Target, a bacterial EthD domain-containing protein: MSVRVAVCYGMPEDPAAFDRHYAEVHVPLARAVPGLVDFTWGTLDSLDESPPPYYAIASLYFADEASLKAGLASLEMKAAGKDLRNFATGGVTMFTQNERSVLRP

Starting nanobody (VHH): QLQLVESGGGLVQPGGSLRLSCEASGFILSNYATGWYRQAPGKQRELVAFIFKDGDTLYADSVKGRFTISRDNAKNTVYLQMNSLRPEDTAIYYCAAWGFGRSGFLDYWGKGTPVTVSS

In silico complex, binder last:
């Protein structure tokens, strides 16, 4: 069983600038968060022709809820959070999820 | 419009106690996670204590058993009770509130309140 912080980004004013800043500046800040076991991000495509509900989603994975809470309280997480204003012009929605693996119990 | 106001800092002798307060205005503090951080001269800012929206708490190892974080929702205030103070606790103490929600990461800092522990 694993837990994640999900970060959903709305459509930014400048997608190319978003992608550059994310890869070059934000990723180094976010990967410094203590307790991370994985960190993924990517842009979205819809299954139909409608626009996707977000531009990009990032997932920060932790081994358990205690590790997730310690990561959330860290100064590294605050630094990553402060950086959001530098690129996330389309807004940010965040939540946690407790993932239950179906294929790898 | 939105503010965090710290109070309760001061000069105290080793072994003494202080209670820091952090009152929020312009937003409901219990809707956000809240923490106390400190920065000693020449050192990096560090986490001291943190209280999550569900009431769960987290403490730095250096303050466990001596400091207690609590929240009074009616007063929109978070407290840090600091007991058995040591010279090593001397720092500027900052209150911070932030949250993860539909409007994203909200990051708010107080201006800090100085605490000096000295004989």
């Amino acid at each position: 069983m694993s837990v994640r912080v999900a970060v959903c980004y709305g459509m930014p004013e400048d997608p190319a600038a978003f992608d550059r800043h994310y890869a070059e500046v934000h990723v180094p800040l976010a990967r410094a968060v203590p307790g991370l076991v994985d960190f993924t991000w990517g842009t979205l495509d819809s299954l139909d022709e409608s626009p996707p509900p977000y531009y990009a989603i990032a997932s920060l994975y932790f081994a358990d809820e205690a590790s997730l809470k310690a990561g959330l309280a860290s100064l590294e997480m605050k630094a990553a959070g402060k950086d959001l204003r530098n690129f996330a012009t389309g807004g940010v929605t965040m939540f946690t999820q407790n993932e239950r693996s179906v294929l790898r119990p | 419009q939105l503010q965090l106001v710290e109070s309760g800092g001061g000069l105290v002798q080793p072994g003494g106690s202080l209670r820091l307060s952090c009152e929020a205005s312009g937003f409901i503090l219990s809707n956000y996670a809240t923490g106390w951080y400190r920065q000693a001269p020449g050192k990096q800012r560090e986490l001291v204590a943190f209280i999550f929206k569900d009431g769960d708490t987290l403490y730095a190892d250096s303050v466990k058993g001596r400091f207690t974080i609590s929240r009074d929702n009616a007063k929109n205030t978070v407290y840090l009770q600091m007991n058995s103070l040591r010279p090593e606790d001397t720092a500027i103490y900052y209150c911070a509130a932030w949250g993860f929600g539909r409007s994203g990461f909200l990051d708010y800092w107080g201006k800090g309140t100085p605490v000096t522990v000295s004989s």

The site comprised a largely helical stretch of the target, from E65 to L84, and a neighbouring strand carrying V92 to M94. In the starting complex, the nanobody's CDR2 covered target K69, A70 and A73, while its framework residues Y37, R45 and W109 gathered around target L75. CDR3 extended from target L72 and K78 to the strand. Residues were numbered sequentially along each chain, not by an antibody scheme.

All structures and binding effects described here were predicted, and none was measured. Each mutant was built from and compared with the parent sequence, meaning the best nanobody up to that point.

### Mutant 1: F52R, F105M

F52R with F105M reduced predicted binding. In the parent sequence, F52 of CDR2 lay against target K69, and F105 of CDR3 contacted target K78, G81, L84 and M94. The mutant could not be placed reliably. Arginine may have been repelled by the nearby lysine, and flexible methionine may have replaced a rigid ring poorly.

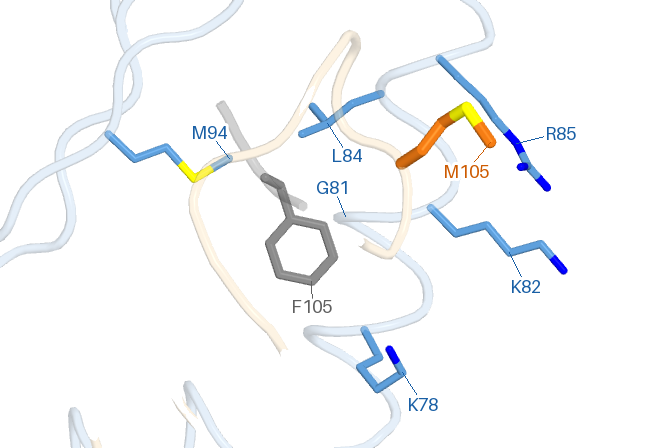
F105M overlaid on the parent pose near target K78, G81, L84 and M94, with the old side chain gray, the new one orange and target residues blue. The close-ups each come from a single predicted structure, whose polar contacts are dashed; only those that persist from model to model count as bonds in the text.

### Mutant 2: D54Y, D56Q, F105Y

Together, D54Y, D56Q and F105Y were predicted to destabilize the complex. Both binder aspartates had formed salt bridges with target K69, which neutral replacements could not retain, and tyrosine added a hydroxyl to a mostly nonpolar contact. No dependable pose emerged to distinguish these possible costs.

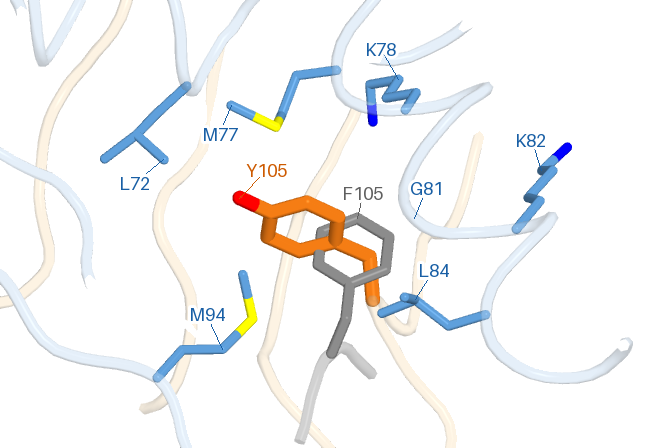
F105Y among target L72, M77, K78, G81, L84 and M94.

### Mutant 3: W98Y

W98Y alone gave a predicted loss of binding. The CDR3 tryptophan had rested against target K78. A smaller ring may have covered the lysine's hydrocarbon stem less well, although the mutant's placement was too uncertain to show this.

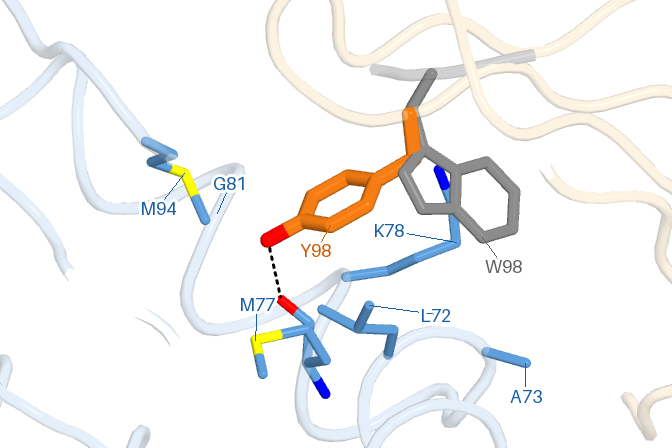
W98Y with target L72, A73, M77 and K78.

### Mutant 4: F100W, D107W

Predicted binding was reduced by F100W with D107W. Binder F100 had contacted target L72 and M94, and binder D107 had formed a salt bridge with target K78. The new interface was unresolved, but crowding by the bulky indoles and removal of the negative charge were both plausible causes.

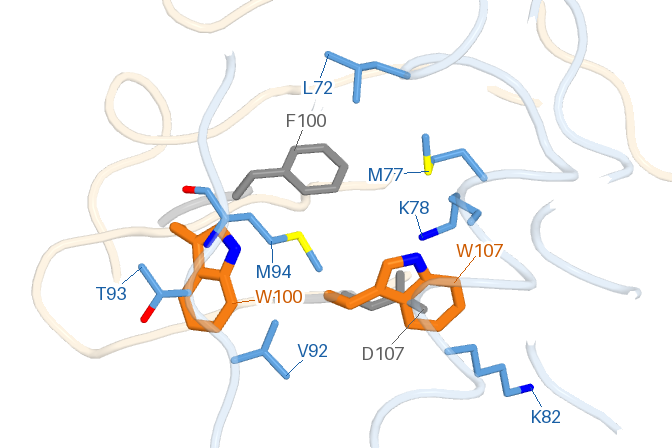
F100W and D107W overlaid on the parent pose near target L72, K78, K82 and M94.

### Mutant 5: F50K, D54Q, D56Q

The CDR2 mutations F50K, D54Q and D56Q produced a predicted loss. They removed a ring that lay on target A73, along with the carboxylates paired with target K69. No reliable binding mode was found, though a more positive loop would be expected to suit that lysine poorly.

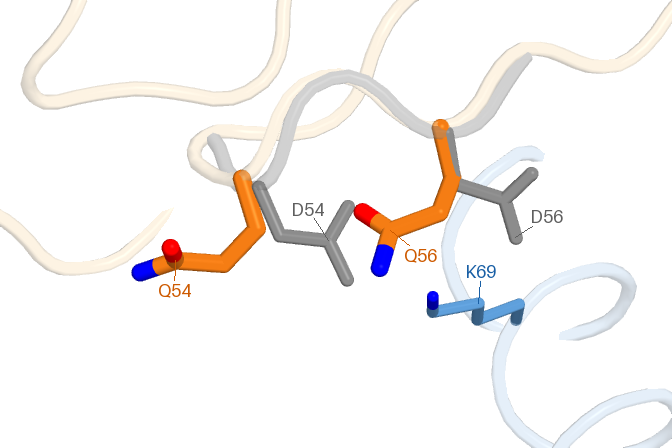
D54Q and D56Q overlaid on the parent pose beside target K69.

### Mutant 6: F52D, D56E, F105V

Combining F52D, D56E and F105V reduced predicted binding. Glutamate preserved the charge that had faced target K69, but the rings against that lysine and the target patch around G81 were gone. The mutant's geometry was uncertain; the extra negative charge apparently did not make up for the other changes.

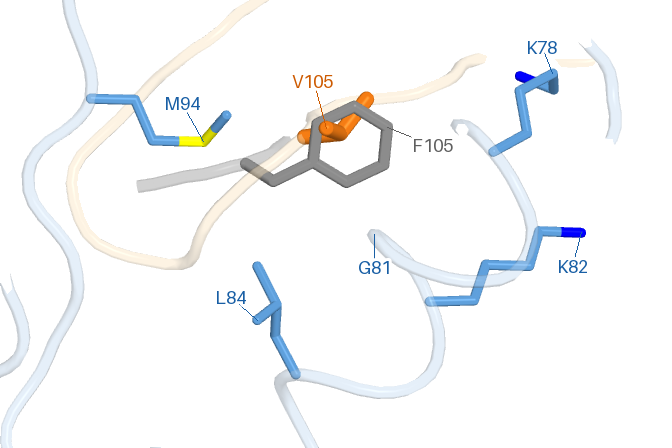
F105V with target K78, G81, K82, L84 and M94.

### Mutant 7: G101I, R102G

G101I with R102G left predicted binding essentially unchanged, and the starting nanobody remained the parent sequence. Binder G101 had grazed the target strand, whereas I101 made no lasting contact. Binder R102 had hydrogen-bonded through its backbone to target T93, whereas G102 only brushed the strand. The arginine side chain therefore seemed dispensable in this setting.

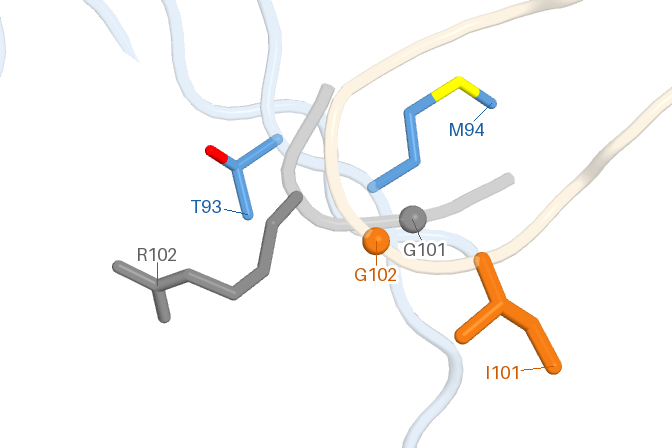
G101I and R102G beside target T93 and M94.

### Mutant 8: W98Q, G101T

W98Q with G101T greatly improved predicted binding, and this mutant became the parent sequence. Where tryptophan had simply leaned on target K78, binder Q98 hydrogen-bonded to that lysine and to the backbone of target L72. Binder T101 only skimmed target V92. Elsewhere, binder D107 settled against target K78, and binder D54 lost its unfavorable proximity to target E65.

A glutamine amide can both donate and accept hydrogen bonds, so it may have satisfied polar groups that neither tryptophan nor tyrosine suited. Its contribution was not separated from that of G101T.

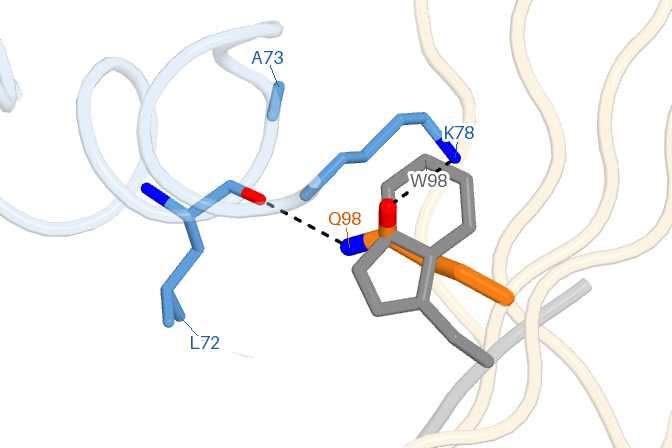
W98Q with target L72, A73 and K78.

### Mutant 9: R102V, F105E

R102V and F105E were predicted to destabilize the complex severely. In the new parent sequence, R102 shared a backbone hydrogen bond with target V92, and F105 lay across target K78, G81 and K82. The mutant had no trustworthy pose. Despite the flanking lysines, glutamate may have been a poor cover for the flat helix surface that glycine exposes.

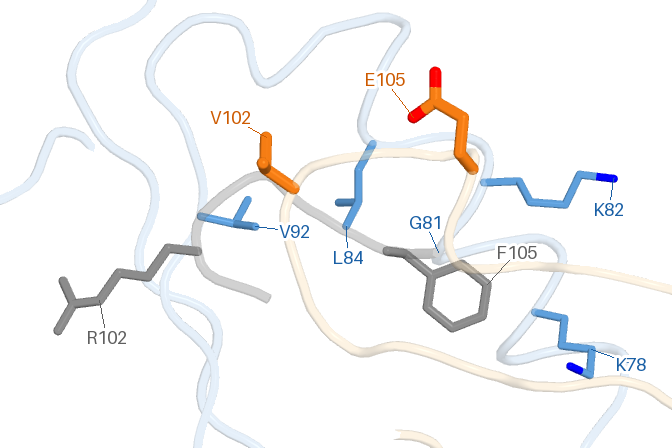
R102V and F105E overlaid on the parent pose near target K78, G81, K82 and V92.

### Mutant 10: N31L

The single CDR1 mutation N31L caused a large predicted loss. Neither asparagine nor leucine made a persistent contact with the target, so the contacts did not explain the result.

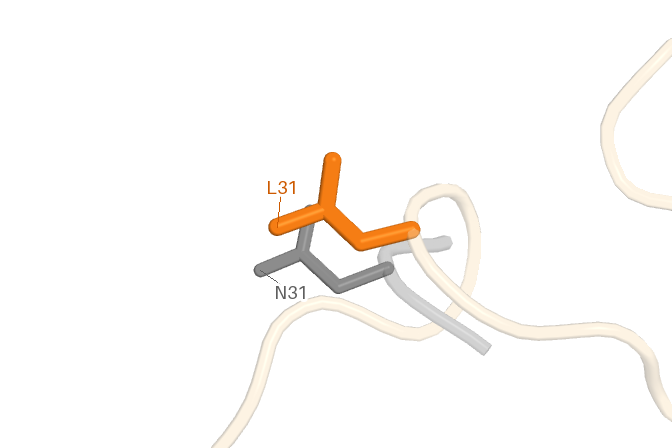
N31L, with no target residue close enough to be drawn.

### Mutant 11: T34A

T34A improved predicted binding and was carried forward. This CDR1 position had no stable target contact before or after, and the backbone hydrogen bond between binder R102 and target V92 was lost. The contacts offered no reason for the gain; the smaller side chain may have altered how the nanobody supported its loops.

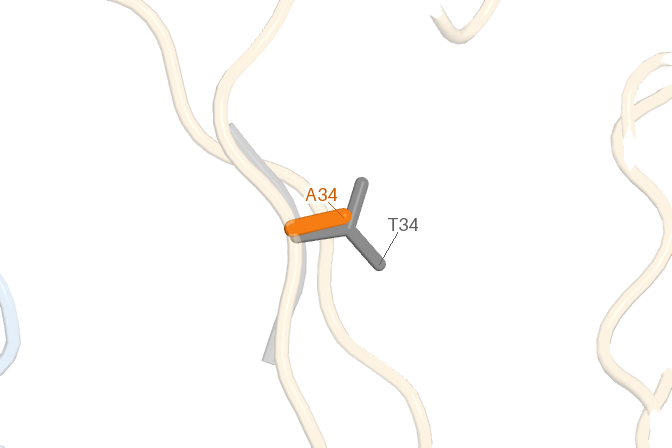
T34A, with no target residue within drawing range.

### Mutant 12: F100I

Predicted binding was sharply reduced by F100I. Phenylalanine had spanned target L72 and M94, but isoleucine reached only the methionine. Binder F105 also exchanged its contact with target K82 for one with target M77. This isolated change suggested that hydrophobicity was insufficient at binder position 100 without the reach and shape of the phenyl ring.

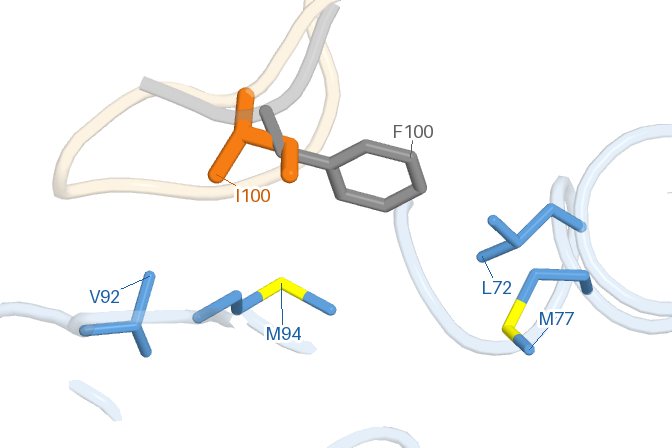
F100I with target L72, M77, V92 and M94.

### Mutant 13: Q98W, G99A, T101G

Q98W, G99A and T101G together brought a large predicted loss. The restored tryptophan lay on target A73 and K78 without glutamine's hydrogen bonds, and binder Y37 lost contact with that lysine. Binder A99 did not engage the target. A new backbone hydrogen bond from binder G101 to target M94, and contact between binder F100 and target M77, apparently failed to compensate.

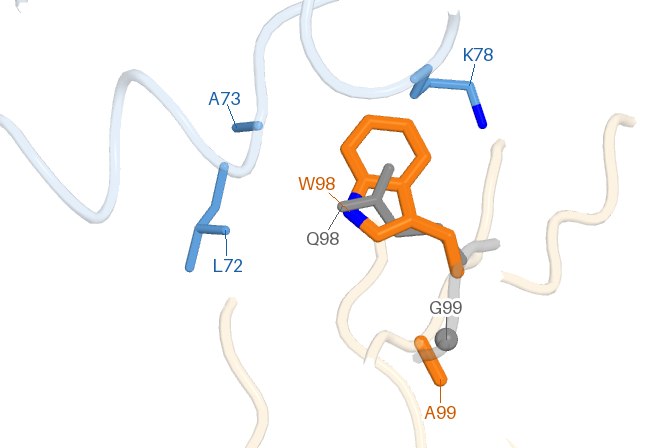
Q98W and G99A with target L72, A73 and K78.

### Mutant 14: F100W, D107N

Pairing F100W with D107N greatly reduced predicted binding. Tryptophan enlarged the ring that had fitted against target L72 and M94, while asparagine kept aspartate's size but not the charge that paired with target K78. Either could have been responsible, and the complex could not be modelled with confidence.

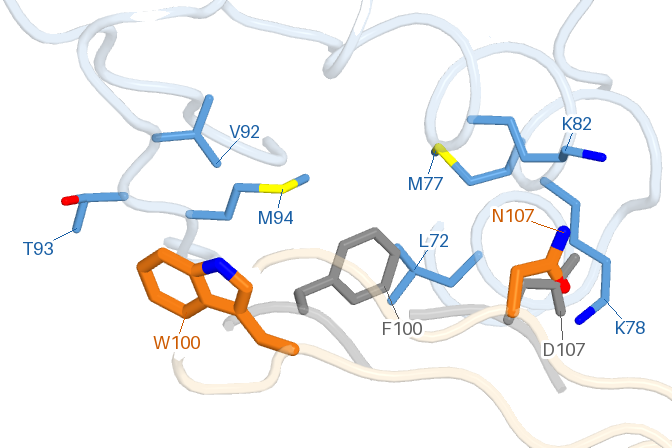
F100W and D107N overlaid on the parent pose near target L72, M77, K78 and M94.

### Mutant 15: F52R, R102K, F105L

F52R, R102K and F105L were predicted to destabilize the complex strongly. Binder R102 had only light contact with target G91 and V92, and lysine conserved its charge. Loss of the rings against target K69 and around target G81 thus seemed the likelier cause, although the new contacts could not be established.

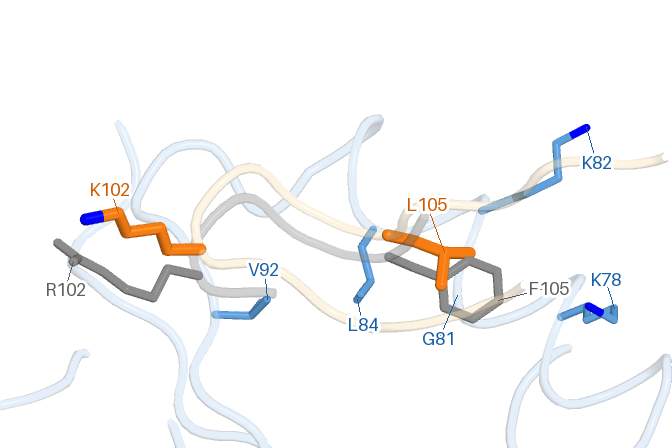
F105L and R102K overlaid on the parent pose near target K78, G81, K82 and V92.

### Mutant 16: A96Y, D107Q

With A96Y and D107Q, predicted binding fell steeply. Binder A96 had sat just within reach of target K78, which binder D107 held by close contact and a salt bridge. The mutant's orientation was undetermined, but tyrosine may have crowded the lysine while glutamine deprived it of a countercharge.

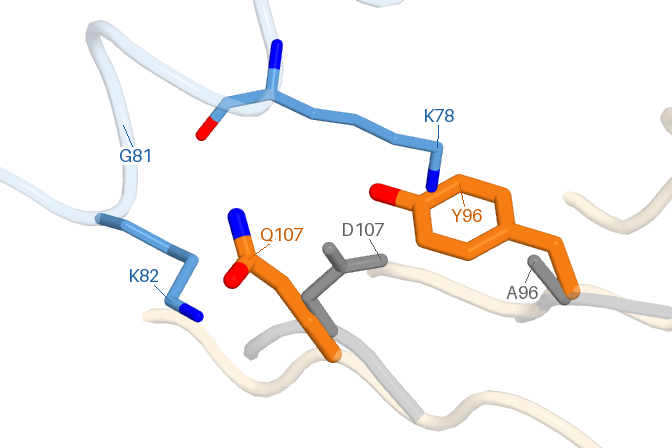
A96Y and D107Q overlaid on the parent pose near target K78, G81 and K82.

### Mutant 17: N31L, A33D, G99R

N31L, A33D and G99R yielded a predicted gain, and all three entered the parent sequence. None of these positions contacted the target consistently, before or after. However, binder L58 gained contact with target K69, and binder R102 recovered its backbone hydrogen bond to target V92, suggesting an indirect adjustment of the loops. N31L had been strongly unfavorable alone in an earlier parent, so its effect probably depended on the surrounding sequence.

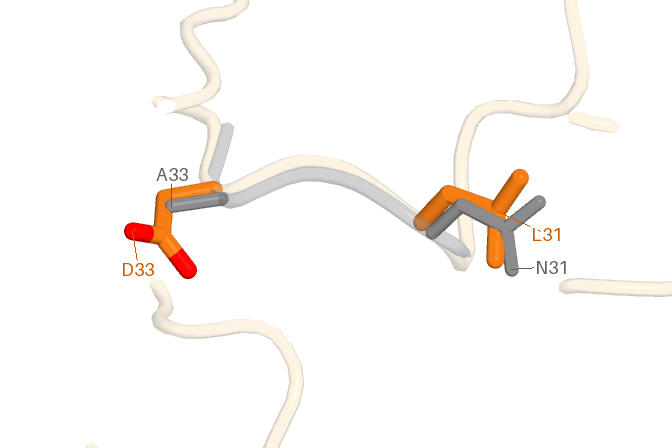
N31L and A33D, with no target residue near enough to be shown.

### Mutant 18: L31N, Q98W, T101G

The reversions L31N, Q98W and T101G reduced predicted binding. Tryptophan again replaced glutamine's hydrogen bonds with packing against target A73 and K78, while binder position 31 stayed out of the interface. Binder Y37 lost contact with target K78, and binder R102 lost its bond to target V92. These losses seemed to outweigh a new backbone bond from binder G101 to target M94 and a salt bridge from binder D107 to target K82.

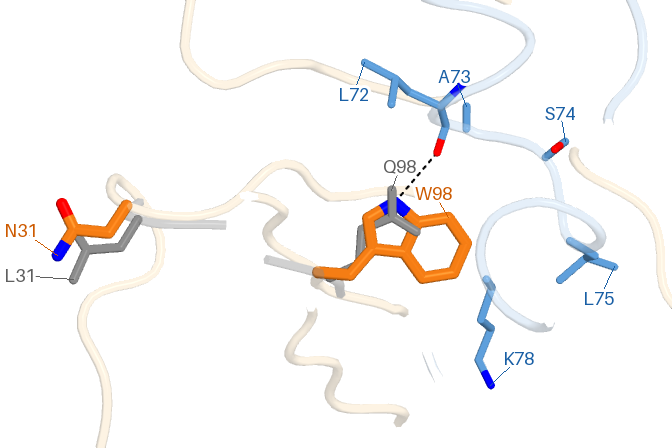
Q98W and L31N with target L72, A73, L75 and K78.

### Mutant 19: F50Y, F100Y

F50Y with F100Y resulted in a predicted loss. Binder Y50 kept the contact with target A73, but Y100 touched only target M94, whereas phenylalanine had also reached target L72 and M77. Packing against target K78 passed from binder D107 to binder Q98. The hydroxyl at position 100 may have been ill suited to the nonpolar patch, although F50Y was not excluded as a cause.

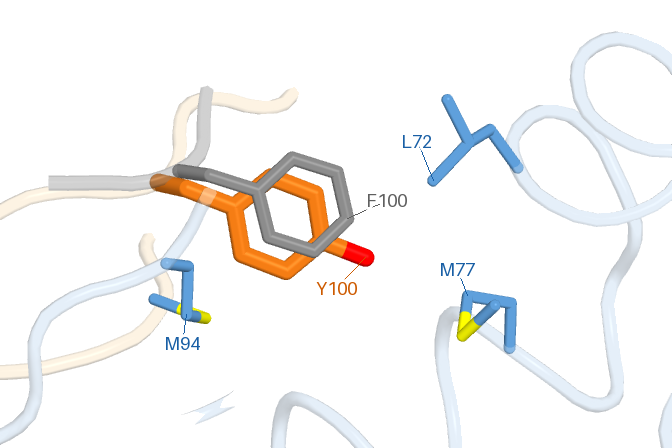
F100Y with target L72, M77 and M94.

### Final design and requirements of the site

The best design overall was mutant 17: QLQLVESGGGLVQPGGSLRLSCEASGFILSLYDAGWYRQAPGKQRELVAFIFKDGDTLYADSVKGRFTISRDNAKNTVYLQMNSLRPEDTAIYYCAAQRFTRSGFLDYWGKGTPVTVSS

It carried N31L, A33D, T34A, W98Q, G99R and G101T. Its predicted binding was greatly improved over that of the starting nanobody, and its interface was modelled with confidence.

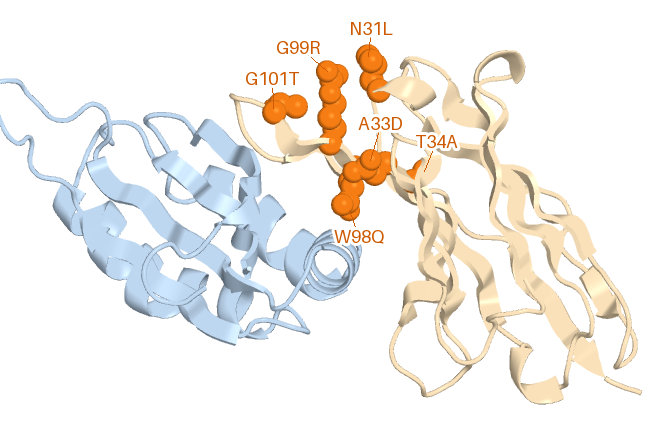
The whole final complex, with the target pale blue, the binder pale orange and side chains that differ from the start as orange spheres.

The predictions favored a binder that gave target K78 polar partners: aspartate at position 107 for a salt bridge, and glutamine at 98 for hydrogen bonds to the lysine and the target L72 backbone. Glutamine was only ever tested alongside binder T101. Phenylalanine was preferred at binder position 100, against target L72, M77 and M94, and at 105, over target G81 between K78 and K82.

In CDR2, the favored arrangement placed acidic D54 and D56 beside target K69, with nonpolar F50, F52 and L58 covering the target helix from K69 to A73. The evidence for CDR2 and for binder positions 105 and 107 came from modelled contacts and combined mutations only. Binder L58 was never varied, nor were framework Y37, R45 and W109 around target L75.

The predictions disfavored mutants that neutralized the binder's interface aspartates, replaced its contacting phenylalanines, or carried an aromatic residue at 96 or 98. Binder positions 101 and 102 appeared more tolerant. Outside the interface, A34 and the combination of L31, D33 and R99 were favored in the binder, whereas L31 introduced alone was not.